Reshaping a nanobody against a halobacterial output domain

The target was a Halobacterial output domain-containing protein from unclassified Halobacteriales, possibly a single domain of it: MSSENGDVYIMQDEDDEEWVSPTPARDAVVDALTEATDVEADAVEALDAYLDPADLRALLDGERADPLTFTVEGHEVTIDGEGEIQVA

The starting binder was a nanobody of 121 residues: QVQLQESGGGLVQAGGSLRLSCAASGRTDITGSMGWFRQAPGKEREFVAAIRLSDGRTNYADSVKGRFTISRDNAKNTVYLQMNSLKPEDTAVYYCAAKRDSRPRLTSVYWGQGTQVTVSS

Predicted structure:
Amino acid sequence: MSSENGDVYIMQDEDDEEWVSPTPARDAVVDALTEATDVEADAVEALDAYLDPADLRALLDGERADPLTFTVEGHEVTIDGEGEIQVA
Amino acid sequence: QVQLQESGGGLVQAGGSLRLSCAASGRTDITGSMGWFRQAPGKEREFVAAIRLSDGRTNYADSVKGRFTISRDNAKNTVYLQMNSLKPEDTAVYYCAAKRDSRPRLTSVYWGQGTQVTVSS
């Protein structure tokens, strides 16, 4: 079975050389949504229900300039090439 | 895209050794670091070791320091994990991972499919 299952694993990599535990990008979207809205974590589907994982990977790898925008439970979510997630 | 393929897993007695390999193919110029994670049944995936491909700097989990060594080939597209003095608690599926280290906030992580290591007592 694929270890990604239609998701992209991400890691926050700032000043530190240590690896932090990589997490599915879905989890970052869930965190942003539940912080900004009343959406429950279990209402958020697998990431490939909302976007093509290859597009997100190209964005984070610097091969695509345009942010990705998609709708989750009536809220517009935007991910930019810096990995910032905005919820409207 | 980066594709990762692990090899070298198997069954070994406690005190023995195994050498895992992970070969990267595709866009290897976007891979900043490579490393290994492991996951035992019922547990979360945990960090084991990593090597930064630009300068060869290594980092290890405390539980494997002195027993495991991560290294790379000259082309920087294959990394190895030499596992010595193996213990039953080292039993897990071992996953190769790769990431770009040039991004300031989030970077995508590529995973291999995993290779089973079983250490019998």

In the starting model, the nanobody's CDR3 loop ran alongside the target's strand around Y9 and reached its helix at R57, L60 and D61, as well as an acidic stretch at E82 and E84. Nearby, the target's W19 lay against the binder's S33, F37, F47, A50, A97 and K99. Residues are numbered sequentially along each chain, not by an antibody scheme. All structures and binding changes described here are computational predictions, not experimental observations. Each round changed the parent, meaning the best design up to that point.

Round 1 made the binder change S108R in CDR3, and computed binding stayed about level. The serine had rested against the target's L60 and hydrogen-bonded to its D61. Arginine might pair with an aspartate, but the variant could not be placed reliably, so there was no evidence that it did. The starting design remained the parent.

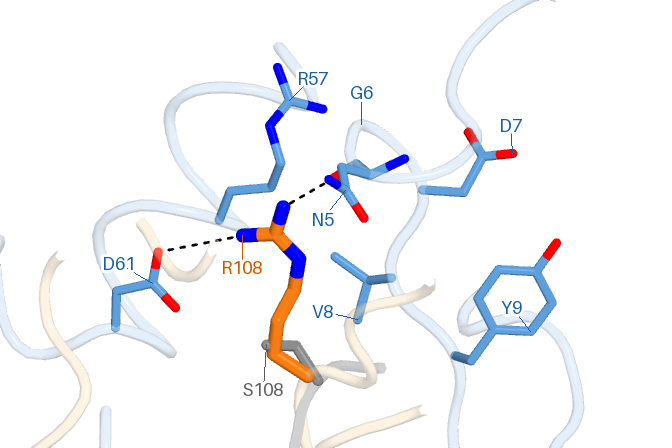
S108R near the target's Y9, R57 and D61, with the old side chain in gray, the new one in orange and target residues in blue. Each close-up shows one of several predicted models, with close polar atoms joined by dashes; the text goes by what most predictions agree on, which may be fewer bonds.

Round 2 tried S108D at the same position, and computed binding went down. Again the model settled on no dependable pose. A plausible reading is that a carboxylate was unwelcome beside the target's greasy L60 and negatively charged D61. The change was dropped.

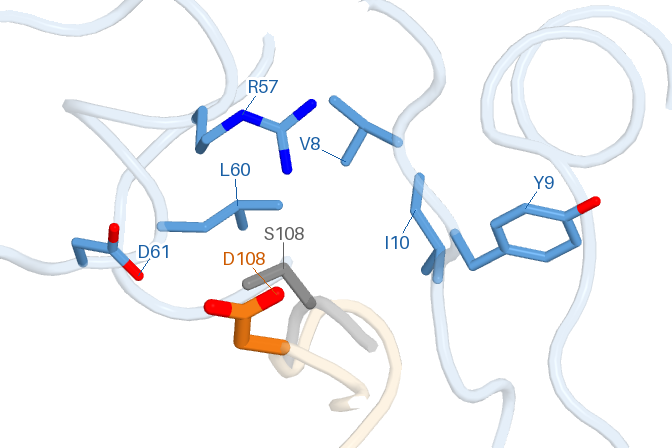
S108D with the target's R57, L60 and D61.

Round 3 combined R52H in CDR2 with K99F and V109Q in CDR3, and the predicted effect was negative. The binder's R52 had made no lasting contact, but K99 had lain against the target's M11 and W19 and formed a salt bridge with D13. V109 had paired its backbone with the target's Y9 and packed among Y9, I10, M11 and P22. Losing a charge pair and putting a polar amide in a hydrophobic spot could each have hurt, but the pose was uncertain and no change was tested separately. None was kept.

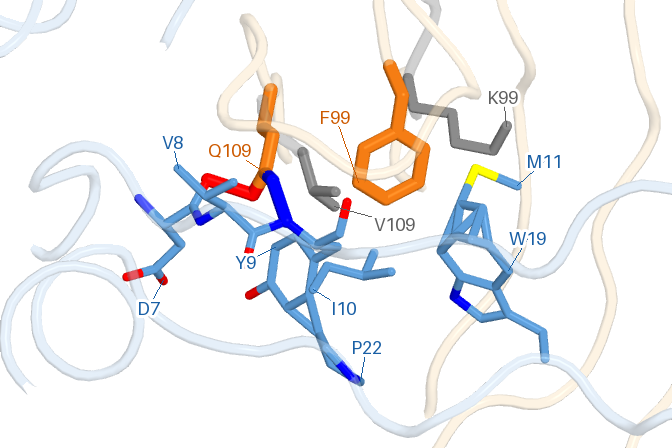
V109Q and K99F among the target's Y9, I10, M11, W19 and P22.

In round 4, T107N left computed binding essentially unchanged. The binder's T107 had held the target's M11 through a hydrogen bond between backbones, which asparagine could in principle also make. That may explain the indifference, although the variant's placement was too uncertain to confirm it. The parent stayed.

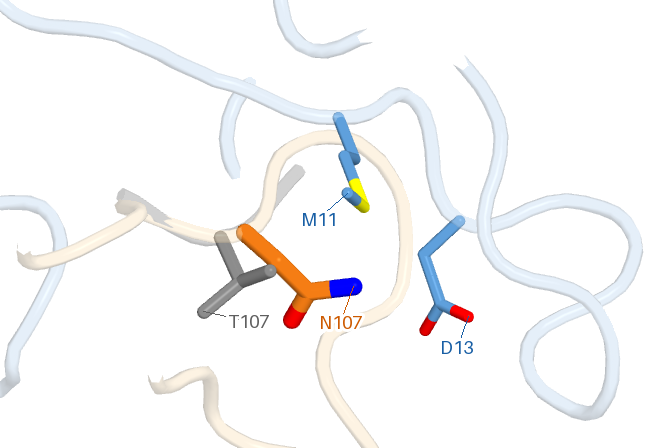
T107N beside the target's M11 and D13.

Round 5 introduced R100F in CDR3, with a neutral predicted effect. The arginine had leaned on the target's D61 and hydrogen-bonded to its backbone, whereas the phenylalanine found no regular partner. Meanwhile the binder's S33 and V109 picked up contacts with the target's W19, perhaps offsetting the loss. The change was not adopted.

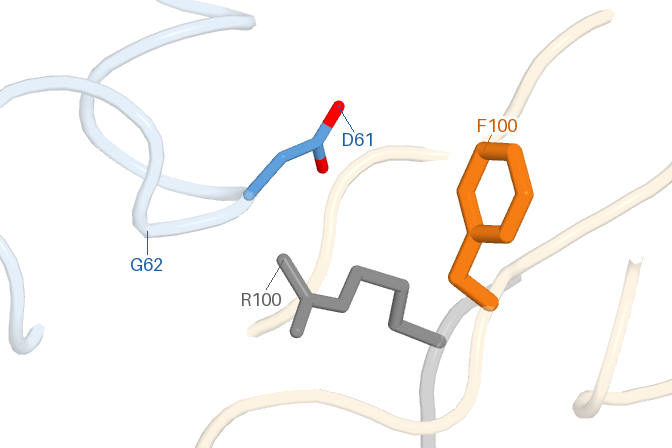
R100F next to the target's D61 and G62.

Round 6 brought together G35D in CDR1, R57F in CDR2 and L106Y in CDR3, and computed binding went down. The binder's G35 had only grazed the target's W19, its R57 had rested on E17, and its L106 had fitted against I10, Q12 and G83. The set put an acid near a tryptophan, removed a positive charge near a glutamate and enlarged a packed side chain. With no trustworthy pose, these remained only possible causes, and the set was discarded.

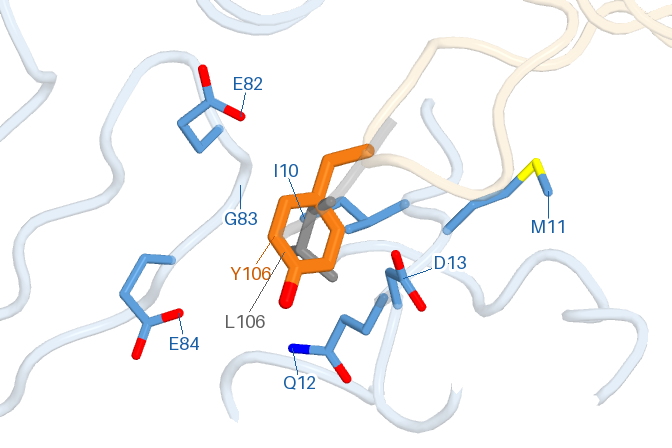
L106Y near the target's I10, Q12 and G83.

For R100K, R103L and V109T, all in CDR3 and made together in round 7, the predicted effect was negative. The binder's R100 had hydrogen-bonded to the backbone of the target's D61, and R103 to that of L60 and G81. Lysine has less reach, leucine has no side-chain donor, and threonine brings a hydroxyl to where valine had packed on the target's Y9 and M11. The model could not position this variant with confidence, so the cost could not be traced to one change. The parent was retained.

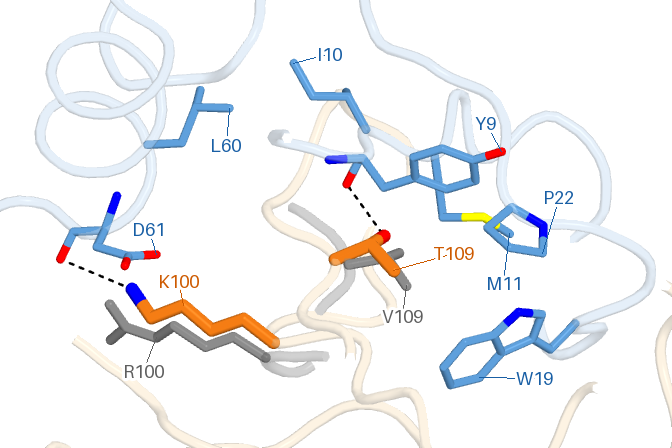
V109T and R100K with the target's Y9, M11, P22, L60 and D61.

Round 8 tested D101S in CDR3, and computed binding held steady. The aspartate had only brushed the target's D13, and the serine touched nothing consistently. Removing an acid near another acid might have helped, but this one was apparently too peripheral to matter. The change was left behind.

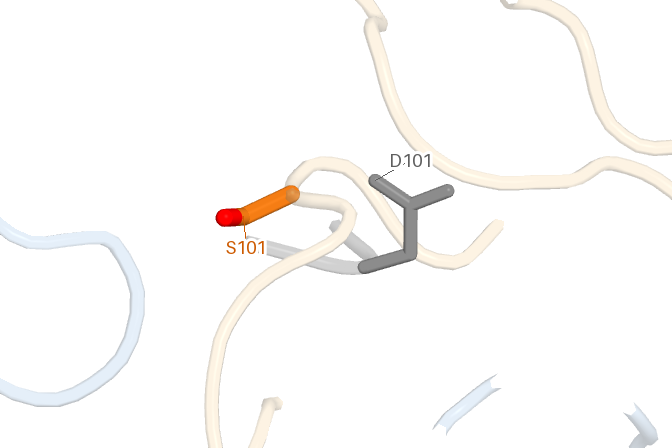
D101S, with the old binder laid onto the new pose and no target residue close enough to draw.

With A50R in CDR2, in round 9, computed binding went up. The alanine had simply touched the target's W19. Arginine kept that contact and also hydrogen-bonded to the backbone of the target's D16, while the binder's F37 gained packing on V20 and S21, and its N59 on E17. The long side chain probably suited this spot because it could lie along the tryptophan and still deliver a donor to the acidic loop beyond. This design became the parent.

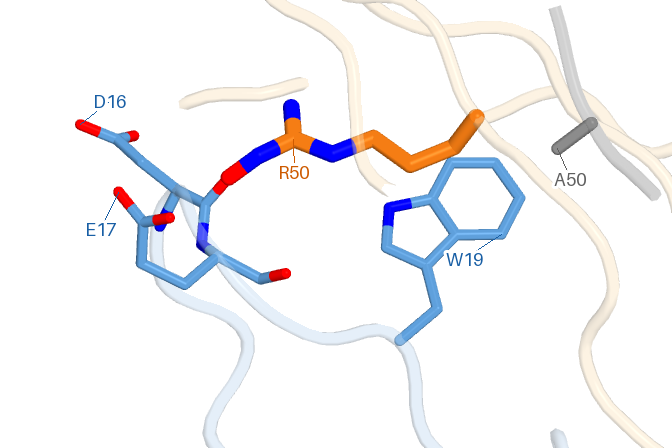
A50R with the target's D16, E17 and W19.

Round 10 made T107V, and the predicted effect was negative. Valine preserved the backbone bond to the target's M11, so the local contacts did not explain the decline. Elsewhere, the binder's S102 gained a hydrogen bond with the target's D13, but D101 moved close to that same acid and F37 lost its contact with V20. Those indirect shifts may have been responsible. The parent kept its threonine.

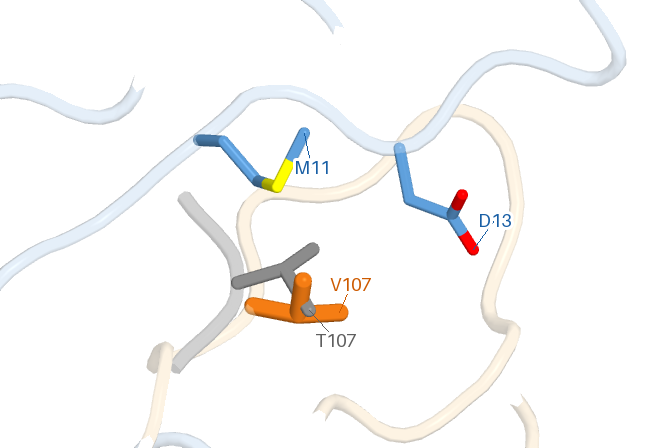
T107V alongside the target's M11 and D13.

S108L followed in round 11, and computed binding went up. Leucine gave up the serine's hydrogen bond to the target's D61 but packed on both R57 and L60 of the target's helix. The binder's L106 also reached the target's A28, although R100 no longer packed on D61. Since arginine had brought no gain here and aspartate had hurt, the helix seemed to reward nonpolar surface more than charge. S108L was carried forward with A50R.

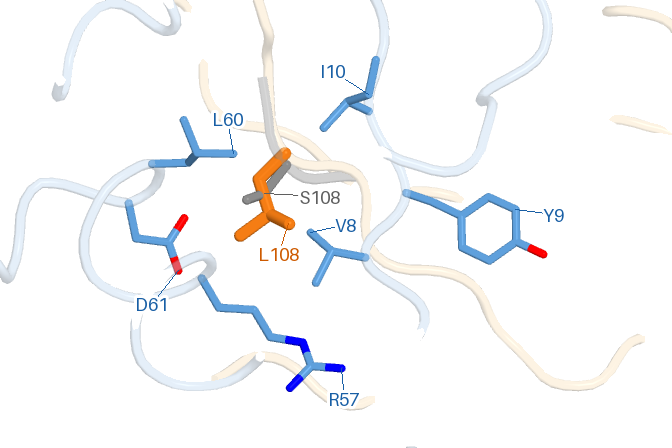
S108L with the target's R57, L60 and D61.

In round 12, R105I in CDR3 sent computed binding sharply down. In this parent, the arginine had formed a salt bridge with the target's E84, packed on G83 and E84, and bonded backbone to backbone with E82. The variant had no reliable pose. Isoleucine cannot pair with a glutamate, so the likely inference is that this arrangement of the loop depended on the link to E84. The change was rejected.

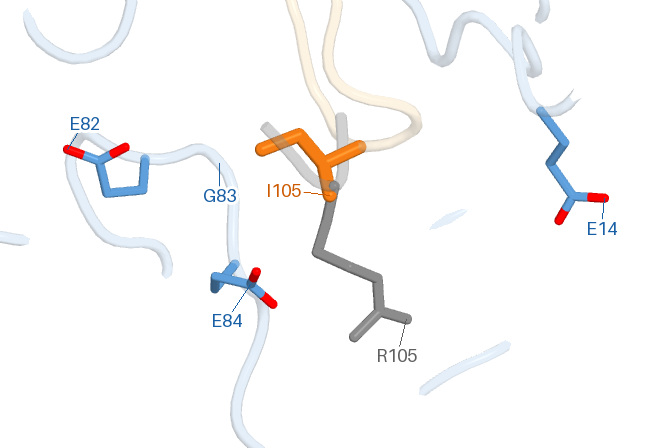
R105I near the target's E82, G83 and E84.

Round 13 combined S102T, P104G and T107V in CDR3, and the predicted effect was positive. The binder also shifted on the target. S102 had scarcely reached the target's E14, whereas T102 made a backbone hydrogen bond to Q12 and packed on E82. P104 had only rested on the target's E82, whereas G104 hydrogen-bonded to both E82 and Q12. Residue 107 switched its backbone partner from the target's M11 to Y9, sliding two residues along the strand. The binder's R50 gained a salt bridge with the target's D16, while its I30 left D61.

Glycine is more flexible than proline and has a backbone NH, which may have allowed the rearrangement, but the credit belonged to the whole set. T107V had been unfavorable alone, so its effect seemed to depend on its neighbors. All three changes entered the parent.

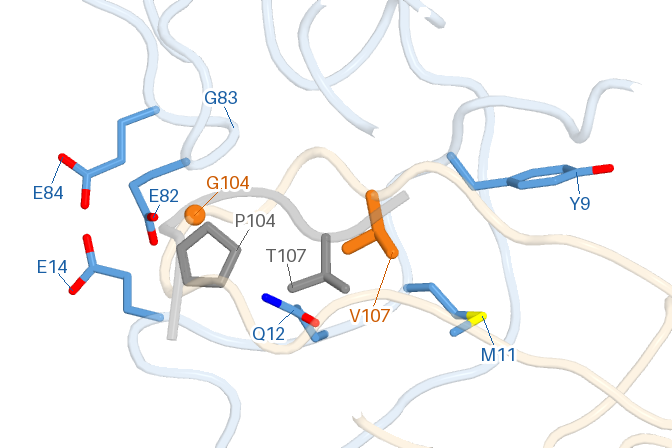
T107V and P104G with the target's Y9, M11, Q12 and E82.

Round 14 paired R27S and S33W in CDR1 with the reversion V107T, and computed binding went down. The binder's R27 had formed salt bridges with the target's D61 and E63, and serine replaced neither. W33 touched the target's W19, as the serine had, and T107 kept the backbone bond to Y9 while trading packing on Q12 for M11. The pose moved again, and the binder's R57 lost a salt bridge with the target's E17. Lost charge pairs were a plausible cause, though the changes could not be separated. The parent stood.

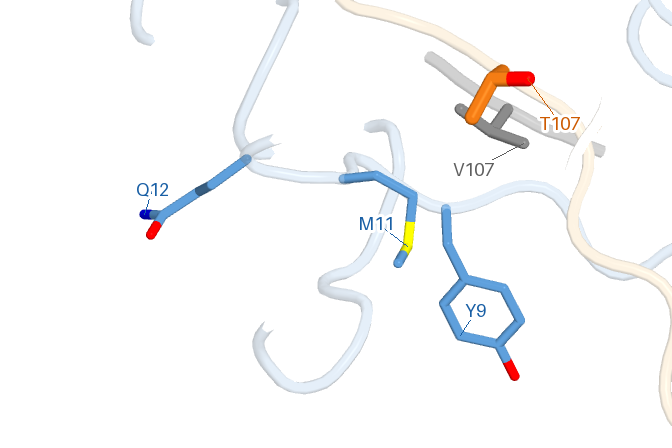
V107T beside the target's Y9, M11 and Q12.

Round 15 made R103Y, L106Q and L108R, and the predicted effect was strongly negative. In the parent, the binder's R103 had a salt bridge with the target's E84 and backbone hydrogen bonds with D15 and E82. L106 sat in a hydrophobic pocket formed by the target's V8, A25, A28, I79, G83 and I85, and L108 covered its G6, D7, R57, L60 and D61. No convincing pose emerged. Removing a charge pair while making two well-packed leucines polar probably cost several anchors at once, and the set was abandoned.

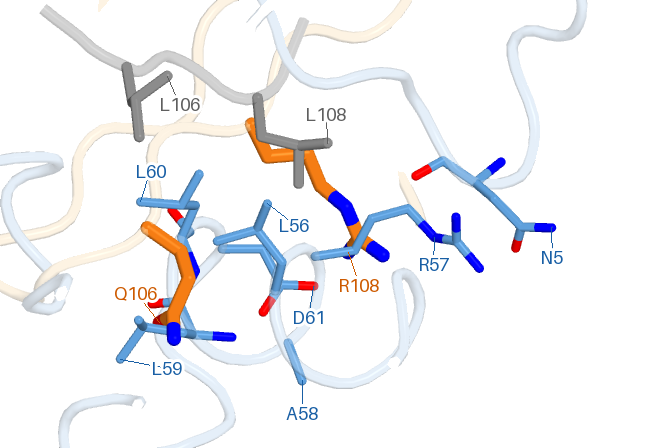
L106Q and L108R, with the variant laid onto the earlier design's pose near the target's R57, L60 and D61.

Round 16 joined D29F in CDR1 and D55S in CDR2 with R105I, and computed binding went up. Binder positions 29 and 55 had no stable target contact before or after, though removing two acids may have eased repulsion from this acidic target. R105 had packed on the target's I10 and formed a salt bridge with D31. I105 instead packed on D13, E14 and A28, keeping the backbone bond to G83. The binder's W111 gained contact with the target's M11, while R27 lost its bridge to E63.

The contrast with round 12 suggested that context mattered. In the shifted loop, the binder's R103 was the partner of the target's E84, which may have made R105 dispensable. That did not show that isoleucine itself drove the gain. All three changes were kept.

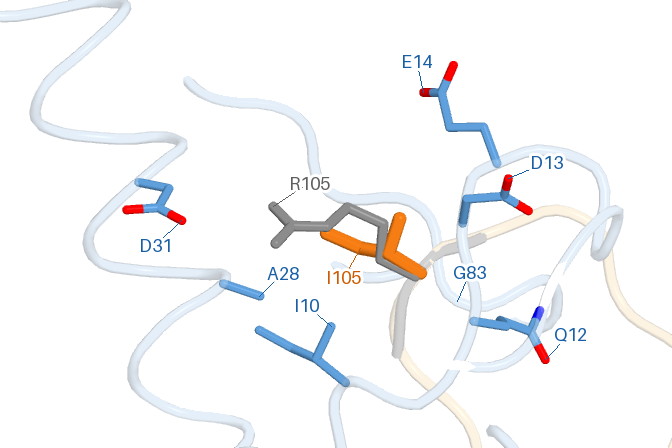
R105I among the target's D13, E14, A28, D31 and G83.

That design was the best overall, with a confidently modelled interface and far better predicted binding than the start. It carried D29F, A50R, D55S, S102T, P104G, R105I, T107V and S108L: QVQLQESGGGLVQAGGSLRLSCAASGRTFITGSMGWFRQAPGKEREFVARIRLSSGRTNYADSVKGRFTISRDNAKNTVYLQMNSLKPEDTAVYYCAAKRDTRGILVLVYWGQGTQVTVSS

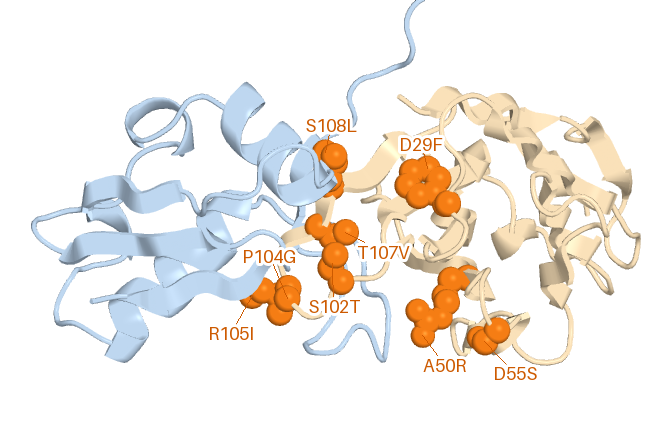
The whole final complex, with the target in pale blue, the binder in pale orange and the side chains that differ from the start as orange spheres.

Against this target, the predictions favored a CDR3 that paired its backbone with the target's D7 and Y9 on one side and E82 and G83 on the other, with glycine at binder position 104 in the turn. They favored nonpolar side chains along that stretch: leucine at 106 in the pocket around the target's V8, A28 and I85, leucine at 108 against its helix at L60, and valine at 109 on its Y9 and M11. The binder's F37, F47 and W111 covered the patch formed by the target's M11, W19 and P22.

Around that core, the favored design met the target's acids with positive side chains: the binder's R50, R52 and K99 at D16, R27 at D61, and R103 at E84. The predictions argued against an acid at 108 and against removing the partner of the target's E84. Less directly, since the evidence came from combined changes, they also disfavored polar replacements at 106 and 109. Positions 105 and 107 had no fixed preference, and the side chain favored at each appeared to depend on how the loop lay on the target.